The target was an antibiotic biosynthesis monooxygenase from Spirosomataceae, and the binder was a nanobody. The site lay where the target's helices meet its strands, a surface with a mix of hydrophobic, polar and charged side chains.

Target sequence: MITLIATITAKKDAVEAVKAALLNLVKHTIEEPGNIQYVLHQEIENPNIFRFYEQFKDQAAFEYHGQQPYIKAMASNAHLMEKPTVLTFLDLV

Starting nanobody: QVQLQESGGGLVQAGGSLRLSCTASGRTLGISAMGWFRQAPGKEREFVATVWLSDGDTDYADSVKGRFTISRDNAKNTVYLQMNSLKPEDTAVYYCAAAGFYSGFGDDLYDYWGQGTQVTVSS

Co-folded model of the target and the binder:
Amino acid sequence: MITLIATITAKKDAVEAVKAALLNLVKHTIEEPGNIQYVLHQEIENPNIFRFYEQFKDQAAFEYHGQQPYIKAMASNAHLMEKPTVLTFLDLV
Amino acid sequence: QVQLQESGGGLVQAGGSLRLSCTASGRTLGISAMGWFRQAPGKEREFVATVWLSDGDTDYADSVKGRFTISRDNAKNTVYLQMNSLKPEDTAVYYCAAAGFYSGFGDDLYDYWGQGTQVTVSS
Repeated sequence: MITLIATITAKKDAVEAVKAALLNLVKHTIEEPGNIQYVLHQEIENPNIFRFYEQFKDQAAFEYHGQQPYIKAMASNAHLMEKPTVLTFLDLV
Repeated sequence: QVQLQESGGGLVQAGGSLRLSCTASGRTLGISAMGWFRQAPGKEREFVATVWLSDGDTDYADSVKGRFTISRDNAKNTVYLQMNSLKPEDTAVYYCAAAGFYSGFGDDLYDYWGQGTQVTVSS
């Protein structure tokens, strides 16, 4: 099982556009056969910061997610981002 | 963490060719693209080429189109930059870079960088 937090930091003038794009990712990703969880959060104090809690069945399911057209399409939003996306992989303790 | 290791740099005469390699090691899960940037003395770092690891789609700086080719070997976690018809203005330190999922190409927002390899093109 693959578990991670993805942190996406929008430019402050692009928060609503980024939120809409990320909600579109939620819509498509939850239909993937290997997706277990895909939950989007927005920071309360820093609303330009979004965090995904993500779980996938295995490495193949996570790689499948990364190959989808809606993931590749996120590249067109690079100009809206303040920082590169950070992926933090987790183990259950 | 991902470590990127470049190789293949060196000295070559104008009109010659070099092939750079970059191998990713460590936690490579979630890397979606790899590419090359270069920095000449006294200049800002500039984009050279990138490749999507899932489908092999590529992009190039205008200054290198038709002369440079980026390719991948996913089994080896390696990308290559074939540099043909080299010019003195191609002289630079070449850096390998990698981006994770959800990152884009267009703003040079890359998570991981190599140490660089020197390419020197003599006239």

All structures and binding outcomes here were predicted from modeled complexes, and none was measured. Each step made a mutation in the best design so far, called the baseline, and was compared with it. Residues are numbered sequentially along each chain, without an antibody numbering scheme. The starting nanobody could not be placed on the target with confidence.

The first step, Y102G in the nanobody's CDR3 loop, ranked lower than the starting design. It traded a large aromatic side chain for glycine, which has none and loosens the backbone. Neither version had a reliable pose, so the loss could not be traced to particular contacts.

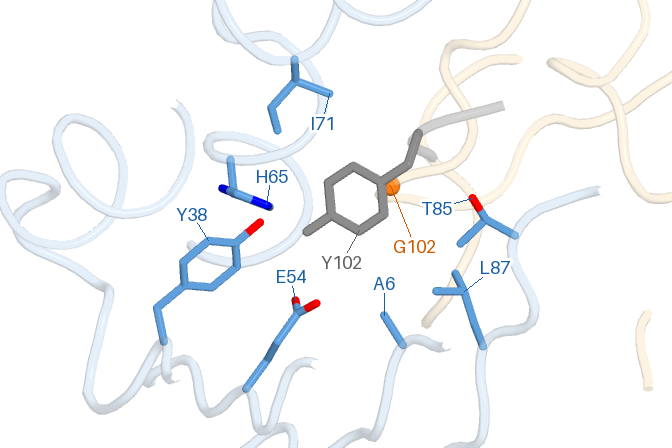
Y102G, with the old side chain in gray, the new residue in orange and target residues, including Tyr38, Glu54 and His65, in blue. These views use one predicted model apiece and draw its polar contacts as dashes; the discussion ignores those that don't recur across predictions.

L29H, in CDR1, was also predicted to impair binding. Histidine put a polar ring in place of a branched hydrocarbon, so the position may have preferred leucine's shape or oiliness. With the placement uncertain both before and after, there were no contacts to confirm that.

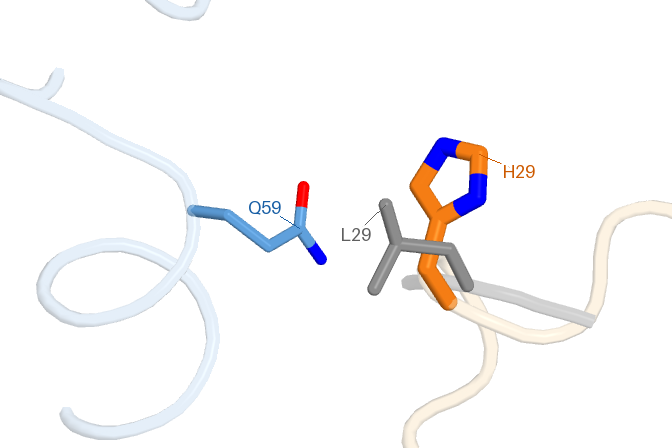
L29H near target Gln59, with the old binder laid onto the new pose.

G100D, in CDR3, ranked higher and became the baseline. The nanobody now had a well-defined pose, with its Asp100 resting against Leu87 on a target strand. Leucine offers a carboxylate no charged partner, so the benefit may have come from adding a small contact surface or from restraining a flexible glycine backbone.

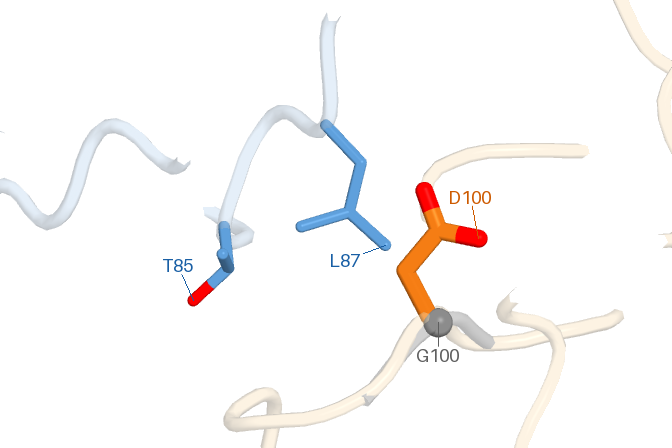
G100D beside target Thr85 and Leu87.

With Y102K, the nanobody was predicted to bind far more weakly. In the baseline, its Tyr102 sat among target Ala6, Ile8, Leu25, Tyr38, Glu54, Ile71, Thr85 and Leu87, and hydrogen-bonded to Tyr38, Glu54 and His65. Such a pocket suits tyrosine, with hydrophobic walls for the ring and polar partners for the hydroxyl. A flexible, charged lysine probably could not serve both, and the pose became uncertain.

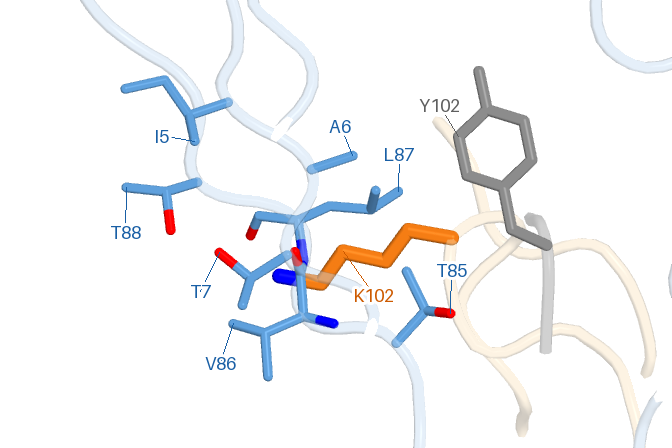
Y102K laid onto the earlier design's pose, near target Ala6, Thr85 and Leu87.

Further along CDR3, L109R ranked far lower. The binder's Leu109 had lain against target Ala78, Lys83 and Pro84, whereas the arginine variant had no dependable placement. Bringing a positive charge so near Lys83 was a plausible cause.

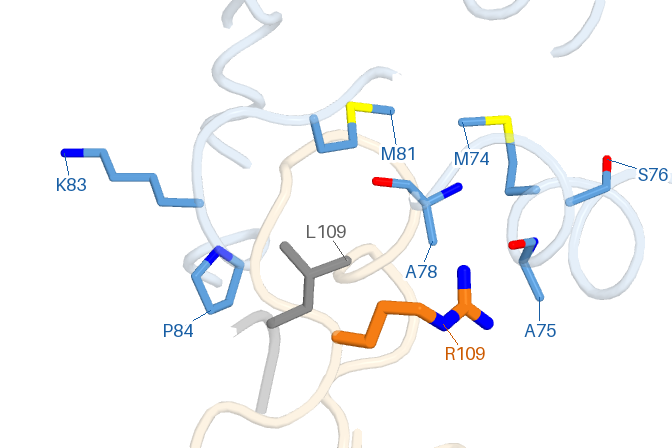
L109R laid onto the earlier design's pose, near target Ala78, Met81, Lys83 and Pro84.

Back in CDR1, L29M was predicted to impair binding. The binder's Leu29 had nestled against target Ile2, Gln59, Phe62 and Phe89, a largely hydrophobic patch. Methionine is hydrophobic too, yet confidence in the pose was lost. This suggested that leucine's compact, branched shape mattered as well as its oiliness.

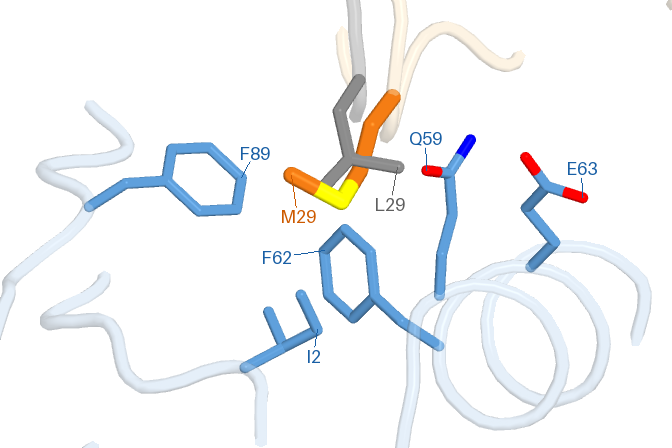
L29M among target Ile2, Gln59, Phe62, Glu63 and Phe89.

The L109K variant was predicted to bind much more weakly than the baseline. Leucine's contacts with target Ala78, Lys83 and Pro84 again gave way to an unresolved pose. Lysine and arginine end in different groups but carry the same charge, which strengthened the case for repulsion from the target's Lys83.

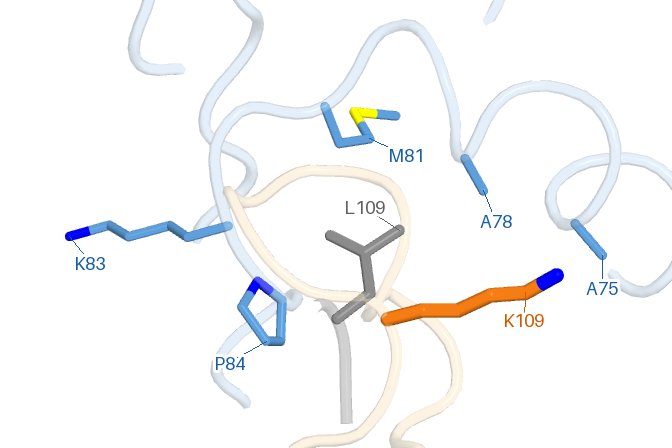
L109K laid onto the earlier design's pose, beside target Ala78, Lys83 and Pro84.

D111N, near the end of CDR3, was predicted to improve binding and joined G100D in the baseline. The binder's Asp111 had leaned on target Pro84, while Asn111 formed a hydrogen bond to the backbone of target Thr85. Elsewhere, binder Asp55 gained contact with target Lys72. Asparagine is about the size of aspartate but is neutral and can donate a hydrogen bond, which probably made it a better partner for that stretch of backbone.

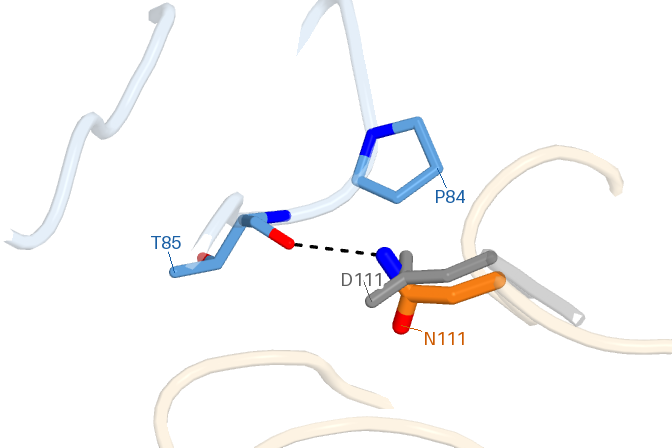
D111N next to target Pro84 and Thr85.

L109Y ranked about level with the new baseline and was not kept. Tyrosine preserved leucine's contacts with target Ala78, Met81, Lys83 and Pro84 and added a hydrogen bond to the Ala78 backbone, while binder Asp55 lost touch with target Lys72. The position appeared to have room for a large neutral side chain, though the extra bond brought no net gain.

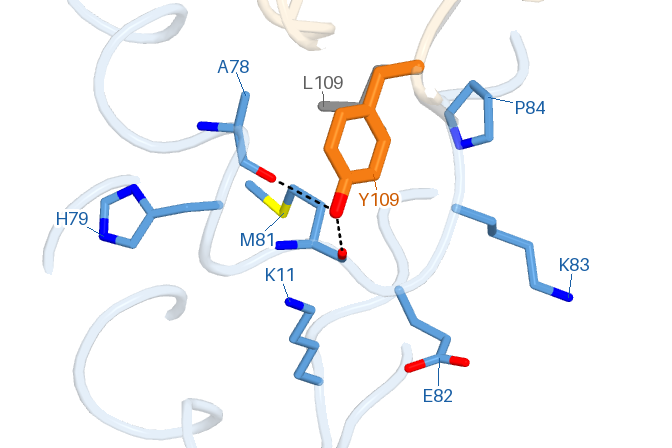
L109Y with target residues including Ala78, Met81, Lys83 and Pro84.

Y102D was predicted to impair binding severely. The binder's tyrosine had filled the pocket lined by target Ala6, Leu25, Ile71 and Leu87 while hydrogen-bonding to Tyr38, Glu54 and His65. With aspartate, no trustworthy pose remained. It was probably too short to fill that space, and it would have brought a negative charge into a pocket already holding Glu54.

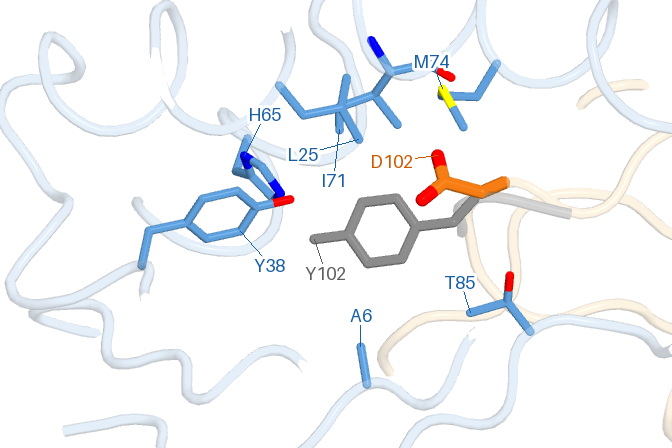
Y102D among target residues including Ala6, Leu25, Tyr38, His65 and Ile71.

Next came L29P, which ranked far lower. Leucine had fitted against target Ile2, Gln59, Phe62 and Phe89, but the proline variant could not be placed reliably. Proline lacks leucine's reach and constrains the backbone, so it may have both vacated the patch and distorted CDR1.

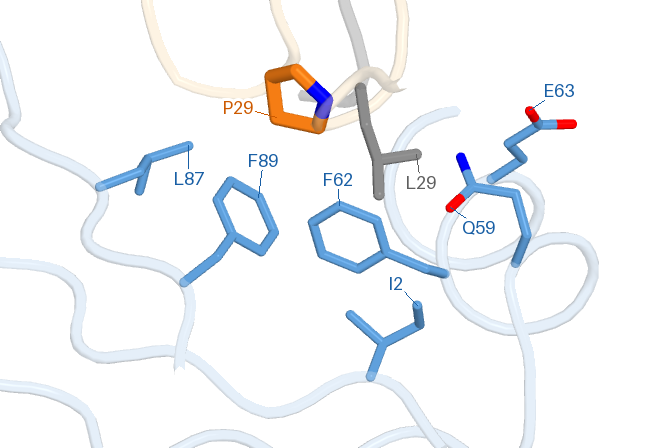
L29P near target Ile2, Gln59, Phe62 and Phe89.

At the neighboring CDR1 position, G30R was predicted to bind far more weakly. The binder's Gly30 had only grazed target Phe62 and Leu87, and arginine left the pose in doubt. A residue can matter while making little contact: there may have been no room for a large side chain, or the loop may have needed a backbone shape that glycine adopts easily.

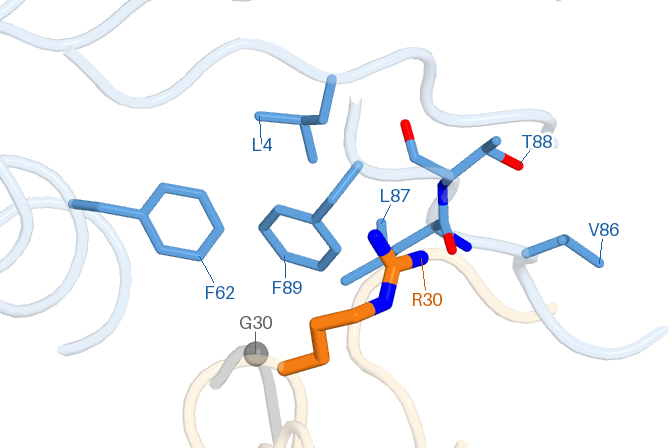
G30R laid onto the earlier design's pose, near target Phe62, Leu87 and Phe89.

D100A left predicted binding essentially unchanged, so Asp100 stayed. Alanine touched target Leu87 just as aspartate had. Binder Tyr102 gained packing against target His65, and binder Asp55 lost its contact with target Lys72. Since a methyl group did about as well as the acidic side chain, the earlier gain over glycine probably owed little to charge.

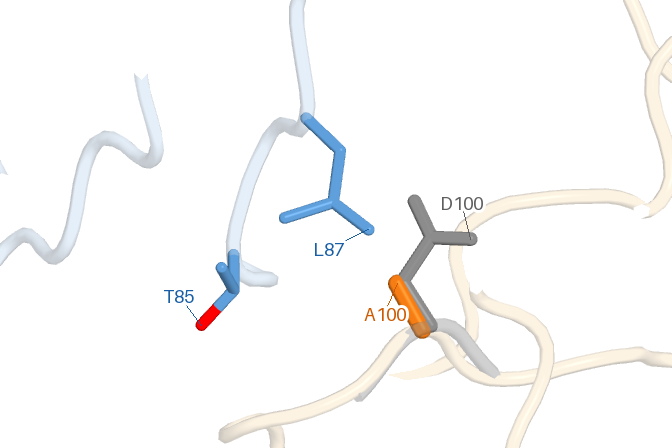
D100A beside target Thr85 and Leu87.

L109G ranked higher and was carried forward. Where leucine had contacted target Ala78, Met81, Lys83 and Pro84, glycine merely brushed Ala78 and Pro84. Other parts of CDR3 gained, however: Tyr102 settled against target His65 and Met74, and Asp108 reached target Ala78. Binder Asp55 lost its contact with target Lys72. A small, flexible, uncharged residue may have let the loop seat itself better, outweighing the contacts that leucine had supplied.

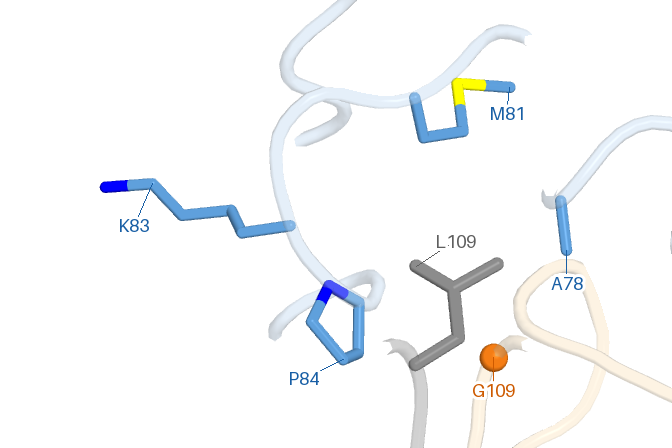
L109G near target Ala78, Met81, Lys83 and Pro84.

With F101L, also in CDR3, the nanobody was predicted to bind more tightly, and this became the baseline. Its Phe101 had touched target Phe62, His65, Gly66, Ile71 and Leu87. Leucine retained only Phe62, Gly66 and Ile71, and binder Tyr102 lost its packing against His65. The contacts alone did not explain the gain, although a smaller hydrophobic side chain may have fitted the helical surface with less strain.

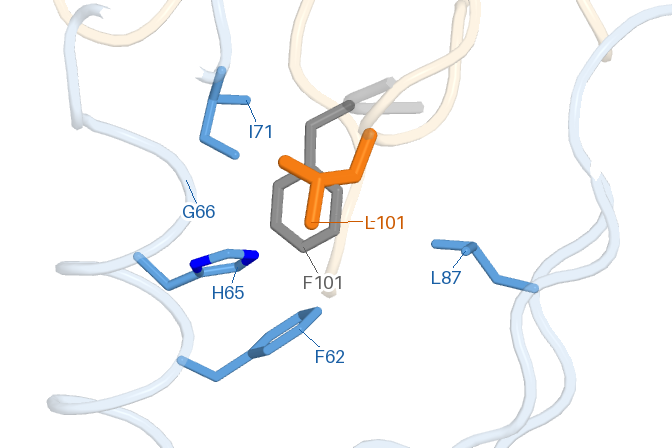
F101L among target Phe62, His65, Gly66, Ile71 and Leu87.

G30L ranked far below that baseline. Glycine's light touch on target Phe62 and Leu87 gave way to an uncertain placement, even though leucine should suit such hydrophobic neighbors. A charged and a nonpolar replacement had now fared similarly, pointing to limited space or backbone geometry as the likely constraint.

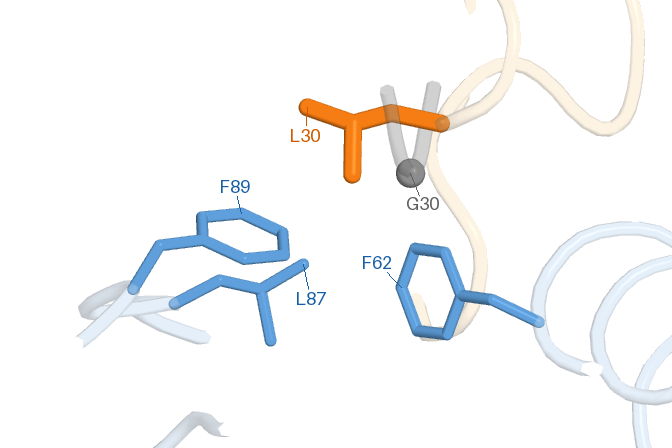
G30L beside target Phe62, Leu87 and Phe89.

In CDR2, S54A made no appreciable difference to the ranking, and the baseline kept its serine. Both residues lay against target Gln67, suggesting that the hydroxyl contributed little. Elsewhere, binder Tyr102 regained packing against target His65, while binder Phe105 lost contact with target Lys72.

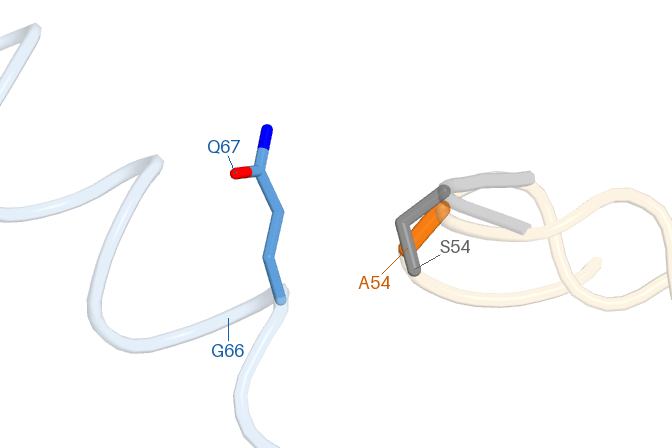
S54A next to target Gly66 and Gln67.

W52T, also in CDR2, was predicted to impair binding. The binder's Trp52 had spanned Ile71, Lys72 and Ala75 on a target helix, whereas threonine made no consistent contact. Binder Ser54 also parted from target Gln67, and binder Asp57 lost its packing and salt bridge with Lys72. Binder Arg27 and Asp100 gained hydrogen bonds to the target's Leu87 backbone, and Tyr102 reached target Ile8, but these did not compensate. The broad tryptophan ring probably helped hold CDR2 against the helix.

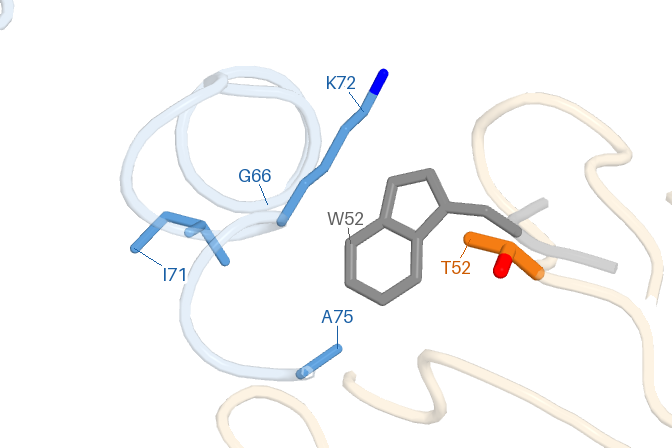
W52T near target Gly66, Ile71, Lys72 and Ala75.

The best design overall was G100D+F101L+L109G+D111N, with every retained mutation in CDR3. It ranked far higher than the starting nanobody and had a confidently predicted interface.

Final nanobody: QVQLQESGGGLVQAGGSLRLSCTASGRTLGISAMGWFRQAPGKEREFVATVWLSDGDTDYADSVKGRFTISRDNAKNTVYLQMNSLKPEDTAVYYCAAADLYSGFGDDGYNYWGQGTQVTVSS

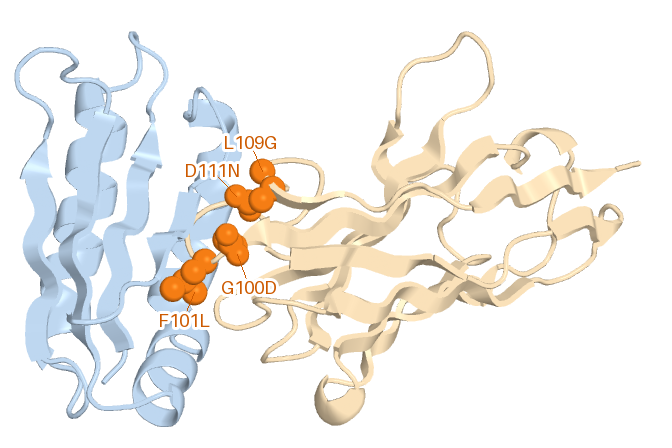
The whole final complex, with the target in pale blue, the binder in pale orange and the side chains that differ from the start as orange spheres.

Taken together, the predictions favored a binder anchored by Tyr102, with its ring in the pocket around target Ala6, Leu25, Ile71, Met74 and Leu87 and its hydrogen bonds going to Tyr38, Glu54 and His65. In CDR1, they favored a branched, hydrophobic Leu29 against target Phe62 and Phe89, followed by a glycine at position 30. In CDR2, they favored the large aromatic Trp52 on the target helix, where binder Asp55 and Asp57 also formed salt bridges with target Lys72 in the final model.

Around the tyrosine anchor, the predictions preferred modest side chains: aspartate or alanine at binder position 100, leucine at 101, glycine at 109, and a neutral asparagine at 111 to hydrogen-bond with the target's Thr85 backbone. Position 54 accepted serine or alanine about equally. The changes to avoid, as modeled, were a positive charge at 109, bulk at 30, and the loss of Leu29, Trp52 or Tyr102, where every replacement tried ranked lower.